# Editing a minibinder against a streptococcal DHHA1 domain-containing protein

The target is a DHHA1 domain-containing protein from Streptococcus.

Target sequence: AMSGIDATFVVSKNTQGYVSISARSRSKINVQRIMENMGGGGHFNLSAAQIKDLTVAEVTRKLNQEIIDEVIKKEEVIVE

Starting binder: MSKEKIKKIKELKKELKDVMKELEALVKEAAKKGEAEVHEAEYRDEDGEEVSVLLVSLEENKEIEKLLEKEDKIAMKLLKVIEED

Predicted starting complex, target first:
């Protein structure tokens, strides 16, 4: 099921009561930037975030938008 | 890349694969019980390449949390070995 997948995100409530995101990618998806936008961080292929004060559903919706922005939107005002 | 480094990478990749297989099984069981939602999406990036994303969401599950922690530790070791020279 995870074979052929470029990036995997697992959103779950941890035992400390925060919503945790575990993010992994194979090569072309910068999960570090996605997780930084969610308030976390890590490495290009392995990143995480822990979010207080949002539900699993709310975090999932925000994460979906961040994934879309990272994967398909390249023409925004990015000055490098 | 040394023979020892290649062997260590291979060993860590196998450990990671095994943990990911266990995690997949637990996620599938949770999904059967309605305790996890699994969404697979395909996008097309600006270069025209297909990108497949798997998104799993669930409430608290101690077994899955434990496997995610184990996965993270193995993945961090792998990244560290790969970056060594």
């Amino acid at each position: 099921a995870m074979s052929g997948i470029d990036a995997t995100f697992v959103v779950s409530k941890n035992t400390q009561g925060y919503v945790s995101i575990s993010a992994r990618s194979r090569s072309k998806i910068n999960v570090q930037r996605i997780m930084e936008n969610m308030g976390g961080g890590g490495h290009f292929n392995l990143s995480a975030a822990q979010i207080k004060d949002l539900t699993v559903a709310e975090v999932t919706r925000k994460l979906n938008q961040e994934i879309i922005d990272e994967v398909i939107k390249k023409e925004e005002v990015i000055v490098e | 890349m040394s023979k020892e480094k290649i062997k260590k990478i291979k060993e860590l990749k196998k450990e990671l694969k095994d943990v990911m297989k266990e995690l997949e099984a637990l996620v599938k069981e949770a999904a059967k019980k309605g305790e996890a939602e699994v969404h697979e999406a395909e996008y097309r990036d600006e270069d025209g390449e297909e990108v497949s994303v798997l998104l799993v969401s669930l409430e608290e599950n101690k077994e899955i949390e434990k496997l995610l922690e184990k996965e993270d530790k193995i993945a961090m070791k792998l990244l560290k070995v790969i970056e060594e020279d």

All structures and changes in binding described here are computed, not measured.

## 1. E46K, L55V, V56T, L68H

This variant is predicted to bind less tightly than its parent, the starting binder. On the binder's second strand, the shorter Val55 keeps target Phe9 but loses Thr60 and Leu63, while Thr56 keeps its backbone hydrogen bonds but stops packing on target Val10. His68, in the second helix, trades target Val10 for contacts including a hydrogen bond to Ser12. Loop residue Lys46 shifts from target Lys74 to Glu75. Lost hydrophobic packing may explain the result.

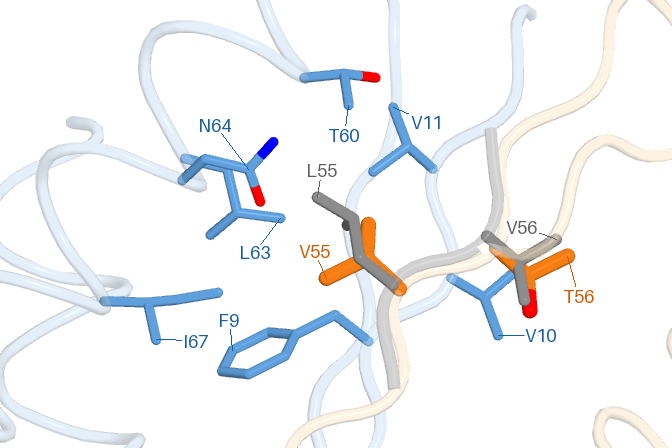
L55V and V56T near target Phe9, Val10 and Leu63, with old side chains gray, new ones orange and target residues blue. Only one of the repeated predictions is pictured each time, with dashes for its possible hydrogen bonds; a bond that most other predictions lack is treated as absent in the text.

## 2. L68H, D72N

On this prediction, the pair makes binding weaker. His68 keeps target Val10 and adds a hydrogen bond to Ser22, while position 72 only grazes the target before and after. The cost may lie elsewhere, as binder Lys62 and Glu65 both loosen their hold on target Thr15.

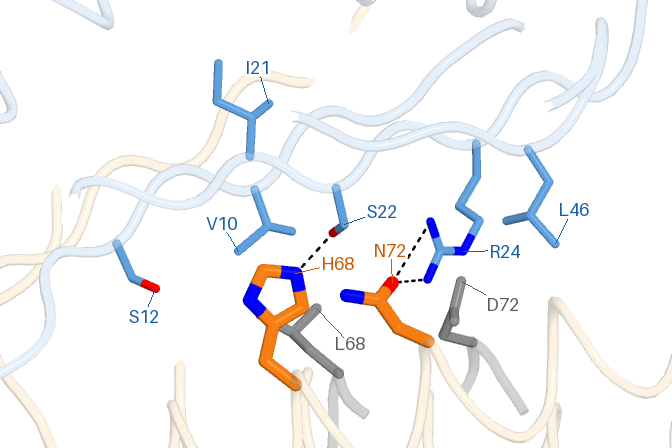
L68H and D72N beside target Val10, Ser22 and Arg24.

## 3. E40M, Y43H, E60R, L68I

These edits are likely a setback. On the first strand, Met40 and His43 preserve the old contacts with target Ile5, Ile68 and Val71. Binder Ile68, however, no longer packs on target Val10. Arg60 gives up the glutamate's packing on target Lys13, Asn14 and Thr15, possibly repelled by the lysine.

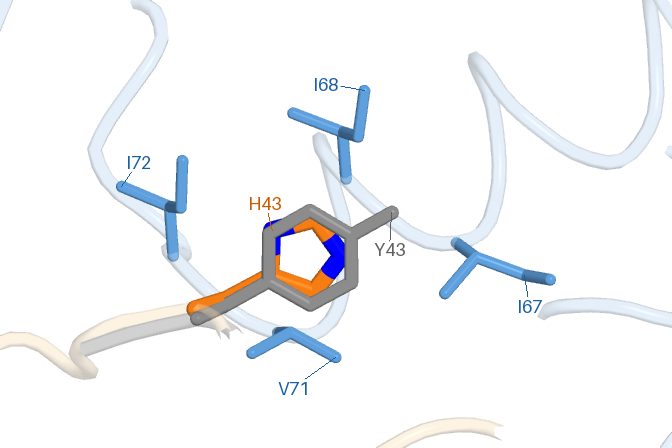
Y43H against target Ile67, Ile68 and Val71.

## 4. L55V, E60V, L68H, E71Y

For predicted binding, this combination is beneficial, and it becomes the parent. Tyr71, in the second helix, exchanges a salt bridge with target Arg24 for packing on Ser22 and Ala48 and a hydrogen bond to the Ala23 backbone. His68 packs on target Val10 and Ser20 through Ser22, hydrogen bonding to Ser12 and Ser22. Polar rings plausibly suit these small residues, covering them while satisfying polar groups. Val55 and Val60 retain only target Phe9 and Lys13, respectively. Since L55V and L68H also appear in weaker variants, E71Y or E60V may make the difference, though neither is isolated.

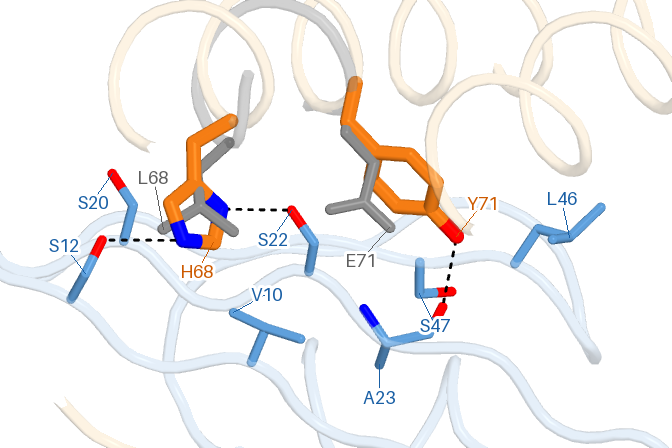
L68H and E71Y near target Ser12, Ser22 and Ala23, with the old binder laid onto the new pose.

## 5. M20Q, V55I

This variant is modelled to bind less tightly than the parent. Gln20, in the first helix, keeps the methionine's packing on target Ser22 and Arg24 and adds a hydrogen bond to Ser22. Ile55 reaches beyond target Phe9 to Leu63 and Ile67. Both look like gains, so these contacts leave the decline unexplained.

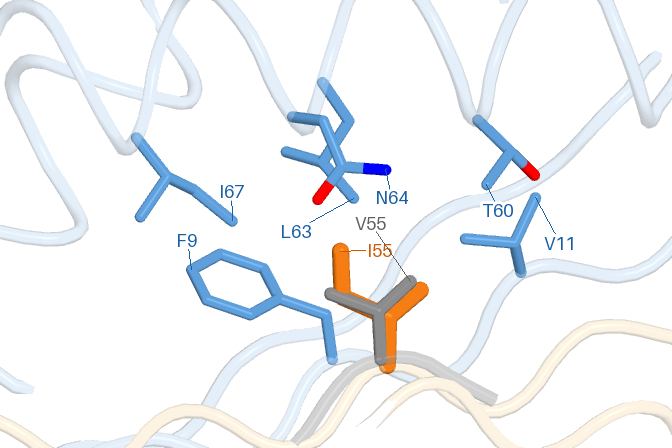
V55I among target Phe9, Leu63 and Ile67.

## 6. M20Y, V51L, V55M, L58Y

On this prediction, binding becomes much weaker. Tyr20 adds a hydrogen bond to the target's Thr8 backbone, and Leu51 adds packing on target Lys28. But Met55 leaves target Phe9 for Thr60, Leu63 and Asn64, and Tyr58, despite a new hydrogen bond to target Ser12, loses its backbone bond to Lys13. The larger side chains may disturb the pairing between binder and target strands.

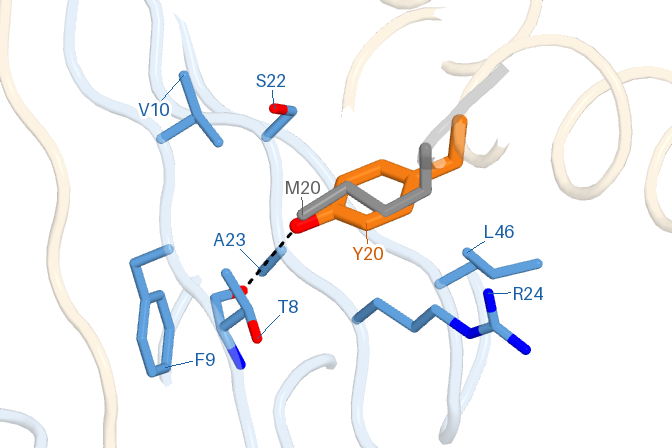
M20Y beside target Thr8, Ser22 and Arg24.

## 7. E40D, E59Y, E65H

These edits are likely a large setback. The shorter Asp40 loses target Ile5, and Tyr59, in the loop after the second strand, loses target Val56. His65, in the second helix, bonds to the target backbone at Lys13 and Thr15 but gives up packing on Thr15. Binder Leu58 again loses its backbone bond to target Lys13, suggesting that the strand pairing frays.

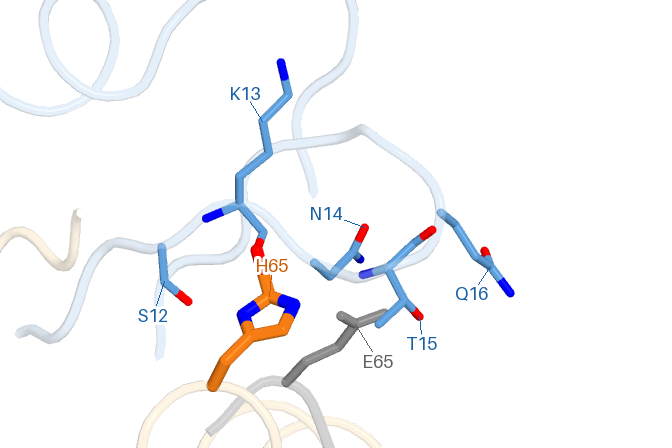
E65H alongside target Lys13, Asn14 and Thr15.

## 8. L54A, S57A, E59D

For predicted binding, this set is inconsequential, and the parent stays. Ala54 loses packing on target Thr8 but keeps its backbone bonds to Ala7 and Phe9, which may matter more. Position 57 remains marginal. Asp59 leaves target Val56 and skims Ser12 and Lys13, preserving the negative charge.

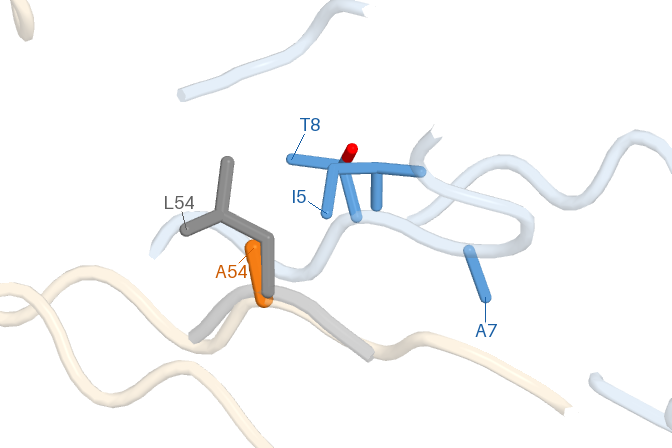
L54A next to target Ile5, Ala7 and Thr8.

## 9. L16N, E59R, L78Q

This variant is expected to bind far less tightly than the parent. Asn16, in the first helix, loses the leucine's packing on target Leu46, and Gln78, in the second, loses target His43. Polar amides probably cover this patch poorly. Arg59 reverses the charge near target Lys13 and finds no lasting contact.

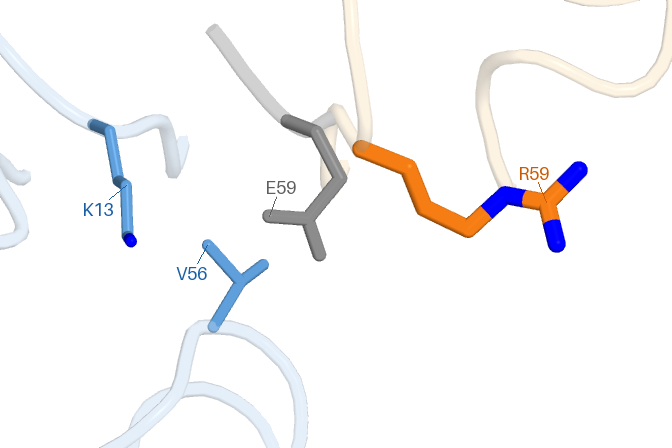
E59R near target Lys13 and Val56.

## 10. H68M, Y71H, K77E

On this prediction, the edits weaken binding. Met68 covers much the same surface as the histidine but loses the hydrogen bonds to target Ser12 and Ser22. His71 bonds to target Ser22 but no longer reaches Ala48 or the Ala23 backbone. Position 77 stays clear of the target, so the cost probably comes from replacing one or both rings.

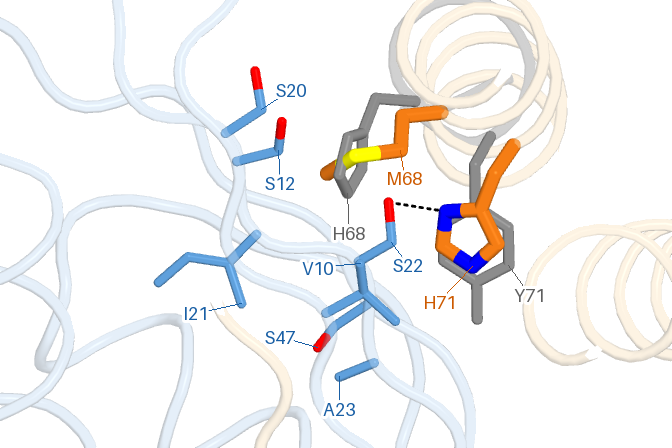
H68M and Y71H over target Ser12, Ser22 and Ala23.

## 11. D47L, Y71S

This pair is likely a major setback. Leu47, in the loop between the strands, forfeits a salt bridge to target Lys28, although binder Glu49 forms one instead. Ser71 hydrogen bonds to target Arg24 but loses the tyrosine's contacts with Ser22, Ala23 and Ala48. Serine seems too small to fill this site.

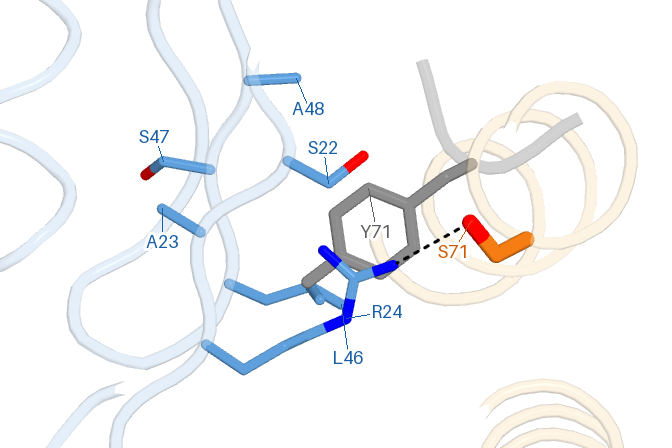
Y71S among target Ser22, Arg24 and Ala48.

## 12. K21R, E59F, L78F

For predicted binding, these edits are very harmful. Position 21, in the first helix, loses only a glancing contact with target Arg24. Phe59 and Phe78 keep their predecessors' partners, target Val56 and His43. Nearby, however, binder Leu58 and Val60 lose their backbone bond and packing, respectively, with target Lys13. Removing the acid at 59 may unsettle this region, although that change is never tested alone.

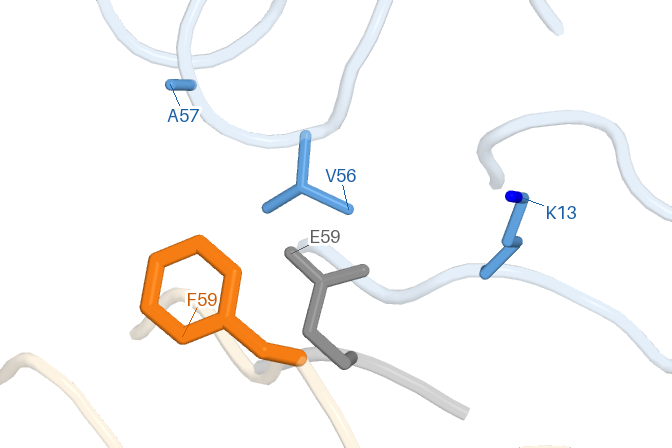
E59F near target Lys13 and Val56.

## 13. K17N, E24L

This variant is predicted to bind more tightly than the parent and replaces it. Both edits lie in the first helix. Lys17 holds a positive charge close to target Arg24, whereas neutral Asn17 hydrogen bonds to it, plausibly relieving repulsion. Leu24 exchanges a salt bridge with target Arg26 for packing on Thr8. Either edit could carry the gain.

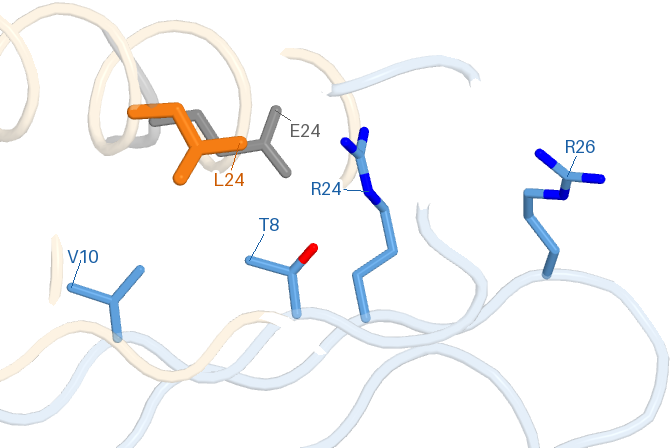
E24L near target Thr8, Arg24 and Arg26.

## 14. L24Q, L58H, Y71Q

On this prediction, binding weakens sharply. Gln24 still packs on target Thr8, but His58 loses the backbone bond to target Lys13, and Gln71 keeps target Ser22 while losing Ala23 and Ala48. Binder Val60 and Lys62 also release the target's Lys13 to Thr15 stretch. Damage at both the strand end and the tyrosine site may account for the drop.

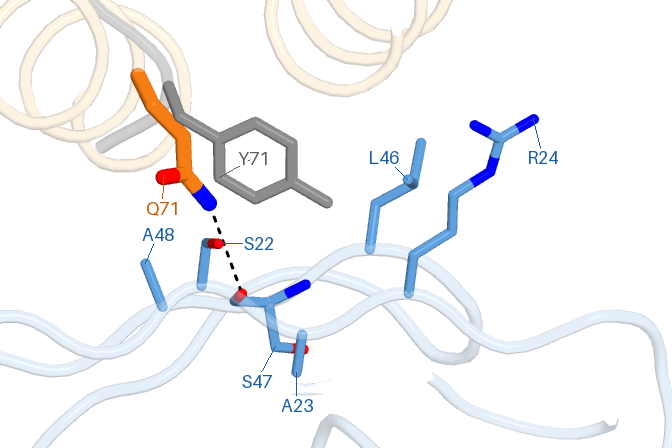
Y71Q beside target Ser22, Ala23 and Ala48.

## 15. E46K, A75L, L79M

These edits are likely an improvement and are carried forward. In the second helix, Leu75 packs on target Gly42 and Ser47, where alanine hardly reaches the surface. Met79 keeps target Gly42 and adds His43. Longer nonpolar side chains probably fill the space beside this glycine-rich target loop. Binder Asp72 gains a hydrogen bond to target Gln50, while Lys46 only brushes target Lys73.

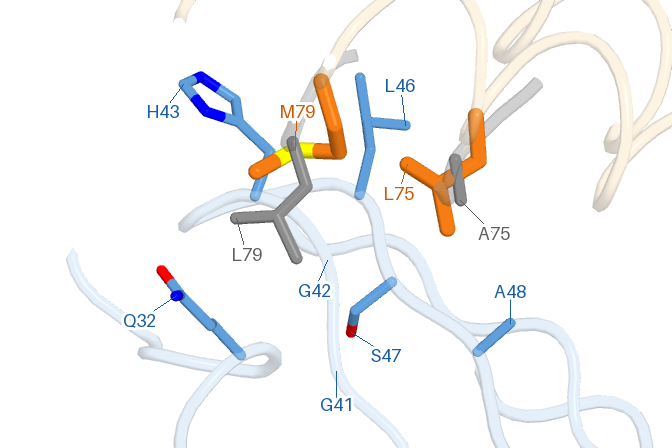
A75L and L79M against target Gly42, His43 and Ser47.

## 16. V51N, V53Y, V56W, L75N

For predicted binding, this set is harmful. Asn51 loses the valine's packing on target Asp6, Ile29 and Val71, and Tyr53 trades target Phe9 for Ile29. Trp56 preserves the existing contacts. Asn75 replaces packing on target Gly42 and Ser47 with a hydrogen bond to the Gly41 backbone, apparently a poor exchange for nonpolar coverage.

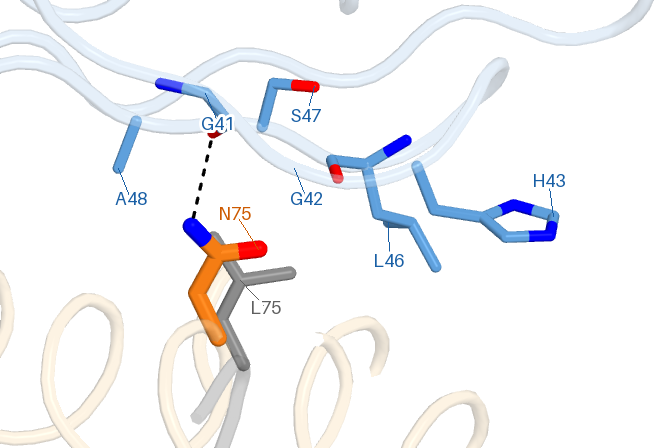
L75N beside target Gly41, Gly42 and Ser47.

## 17. L24V, Y43L, V51Y, V56M

This variant is modelled to bind about as tightly as the parent, which is retained. Tyr51 and Met56 keep the valines' contacts, suggesting room for larger side chains. Val24 loses packing on target Met2 and Thr8, and Leu43 keeps target Val71 but loses Ile67 and Ile68, with no evident net cost.

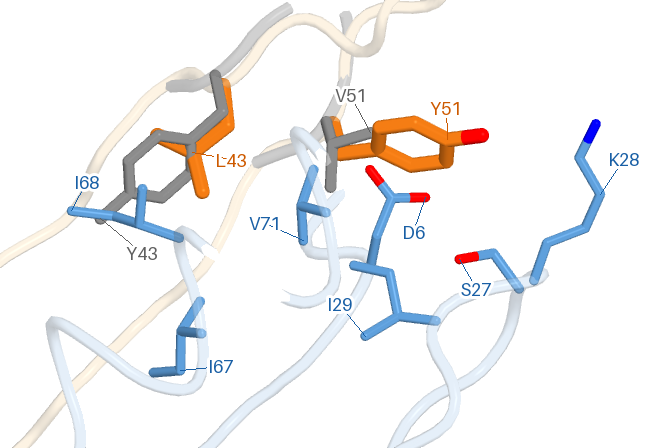
V51Y and Y43L near target Ile29, Ile68 and Val71.

## The best design

Variant 15 is the best overall, with a confidently modelled interface and far stronger predicted binding than the start. It carries K17N, E24L, E46K, L55V, E60V, L68H, E71Y, A75L and L79M.

Final binder: MSKEKIKKIKELKKELNDVMKELLALVKEAAKKGEAEVHEAEYRDKDGEEVSVLVVSLEVNKEIEKLHEKYDKILMKLMKVIEED

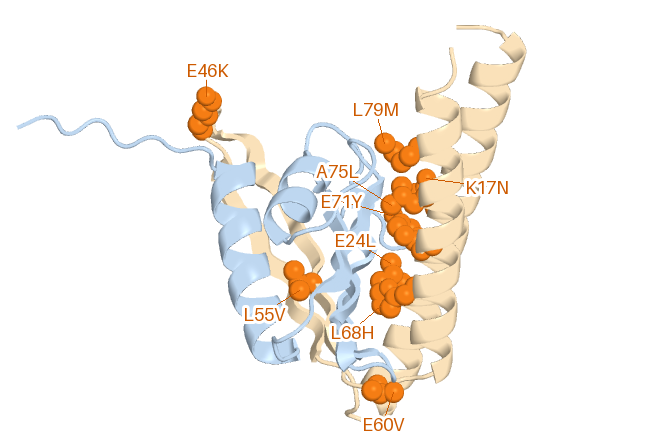
The final complex, with the target pale blue, the binder pale orange and side chains that differ from the start as orange spheres.

## What this target wants

The predictions favor a binder strand, positions 52 to 58, paired through its backbone with target Asp6 to Lys13. Hydrophobic residues at binder 43, 51, 53 and 55 cover target Phe9, Ile29 and the helix bearing Ile67 and Val71. Leu58 and an acid at 59 appear to protect the strand's end: every variant that loses the backbone bond to target Lys13 scores far worse.

On the helices, they favor His68 and Tyr71, rings that both pack and hydrogen bond around target Ser12, Ser22 and Ala23. Binder 16, 75, 78 and 79 suit leucine or methionine against target Gly42, His43, Leu46 and Ser47. Near target Arg24, the preferred residues are a neutral hydrogen-bonding one at binder 17 and methionine at 20.

Because edits come in groups, individual preferences remain inferences. The predictions argue against shrinking Tyr71, putting amides at 16, 51, 75 or 78, introducing rings at 58 or 59, and placing positive charges near target Lys13 or Arg24.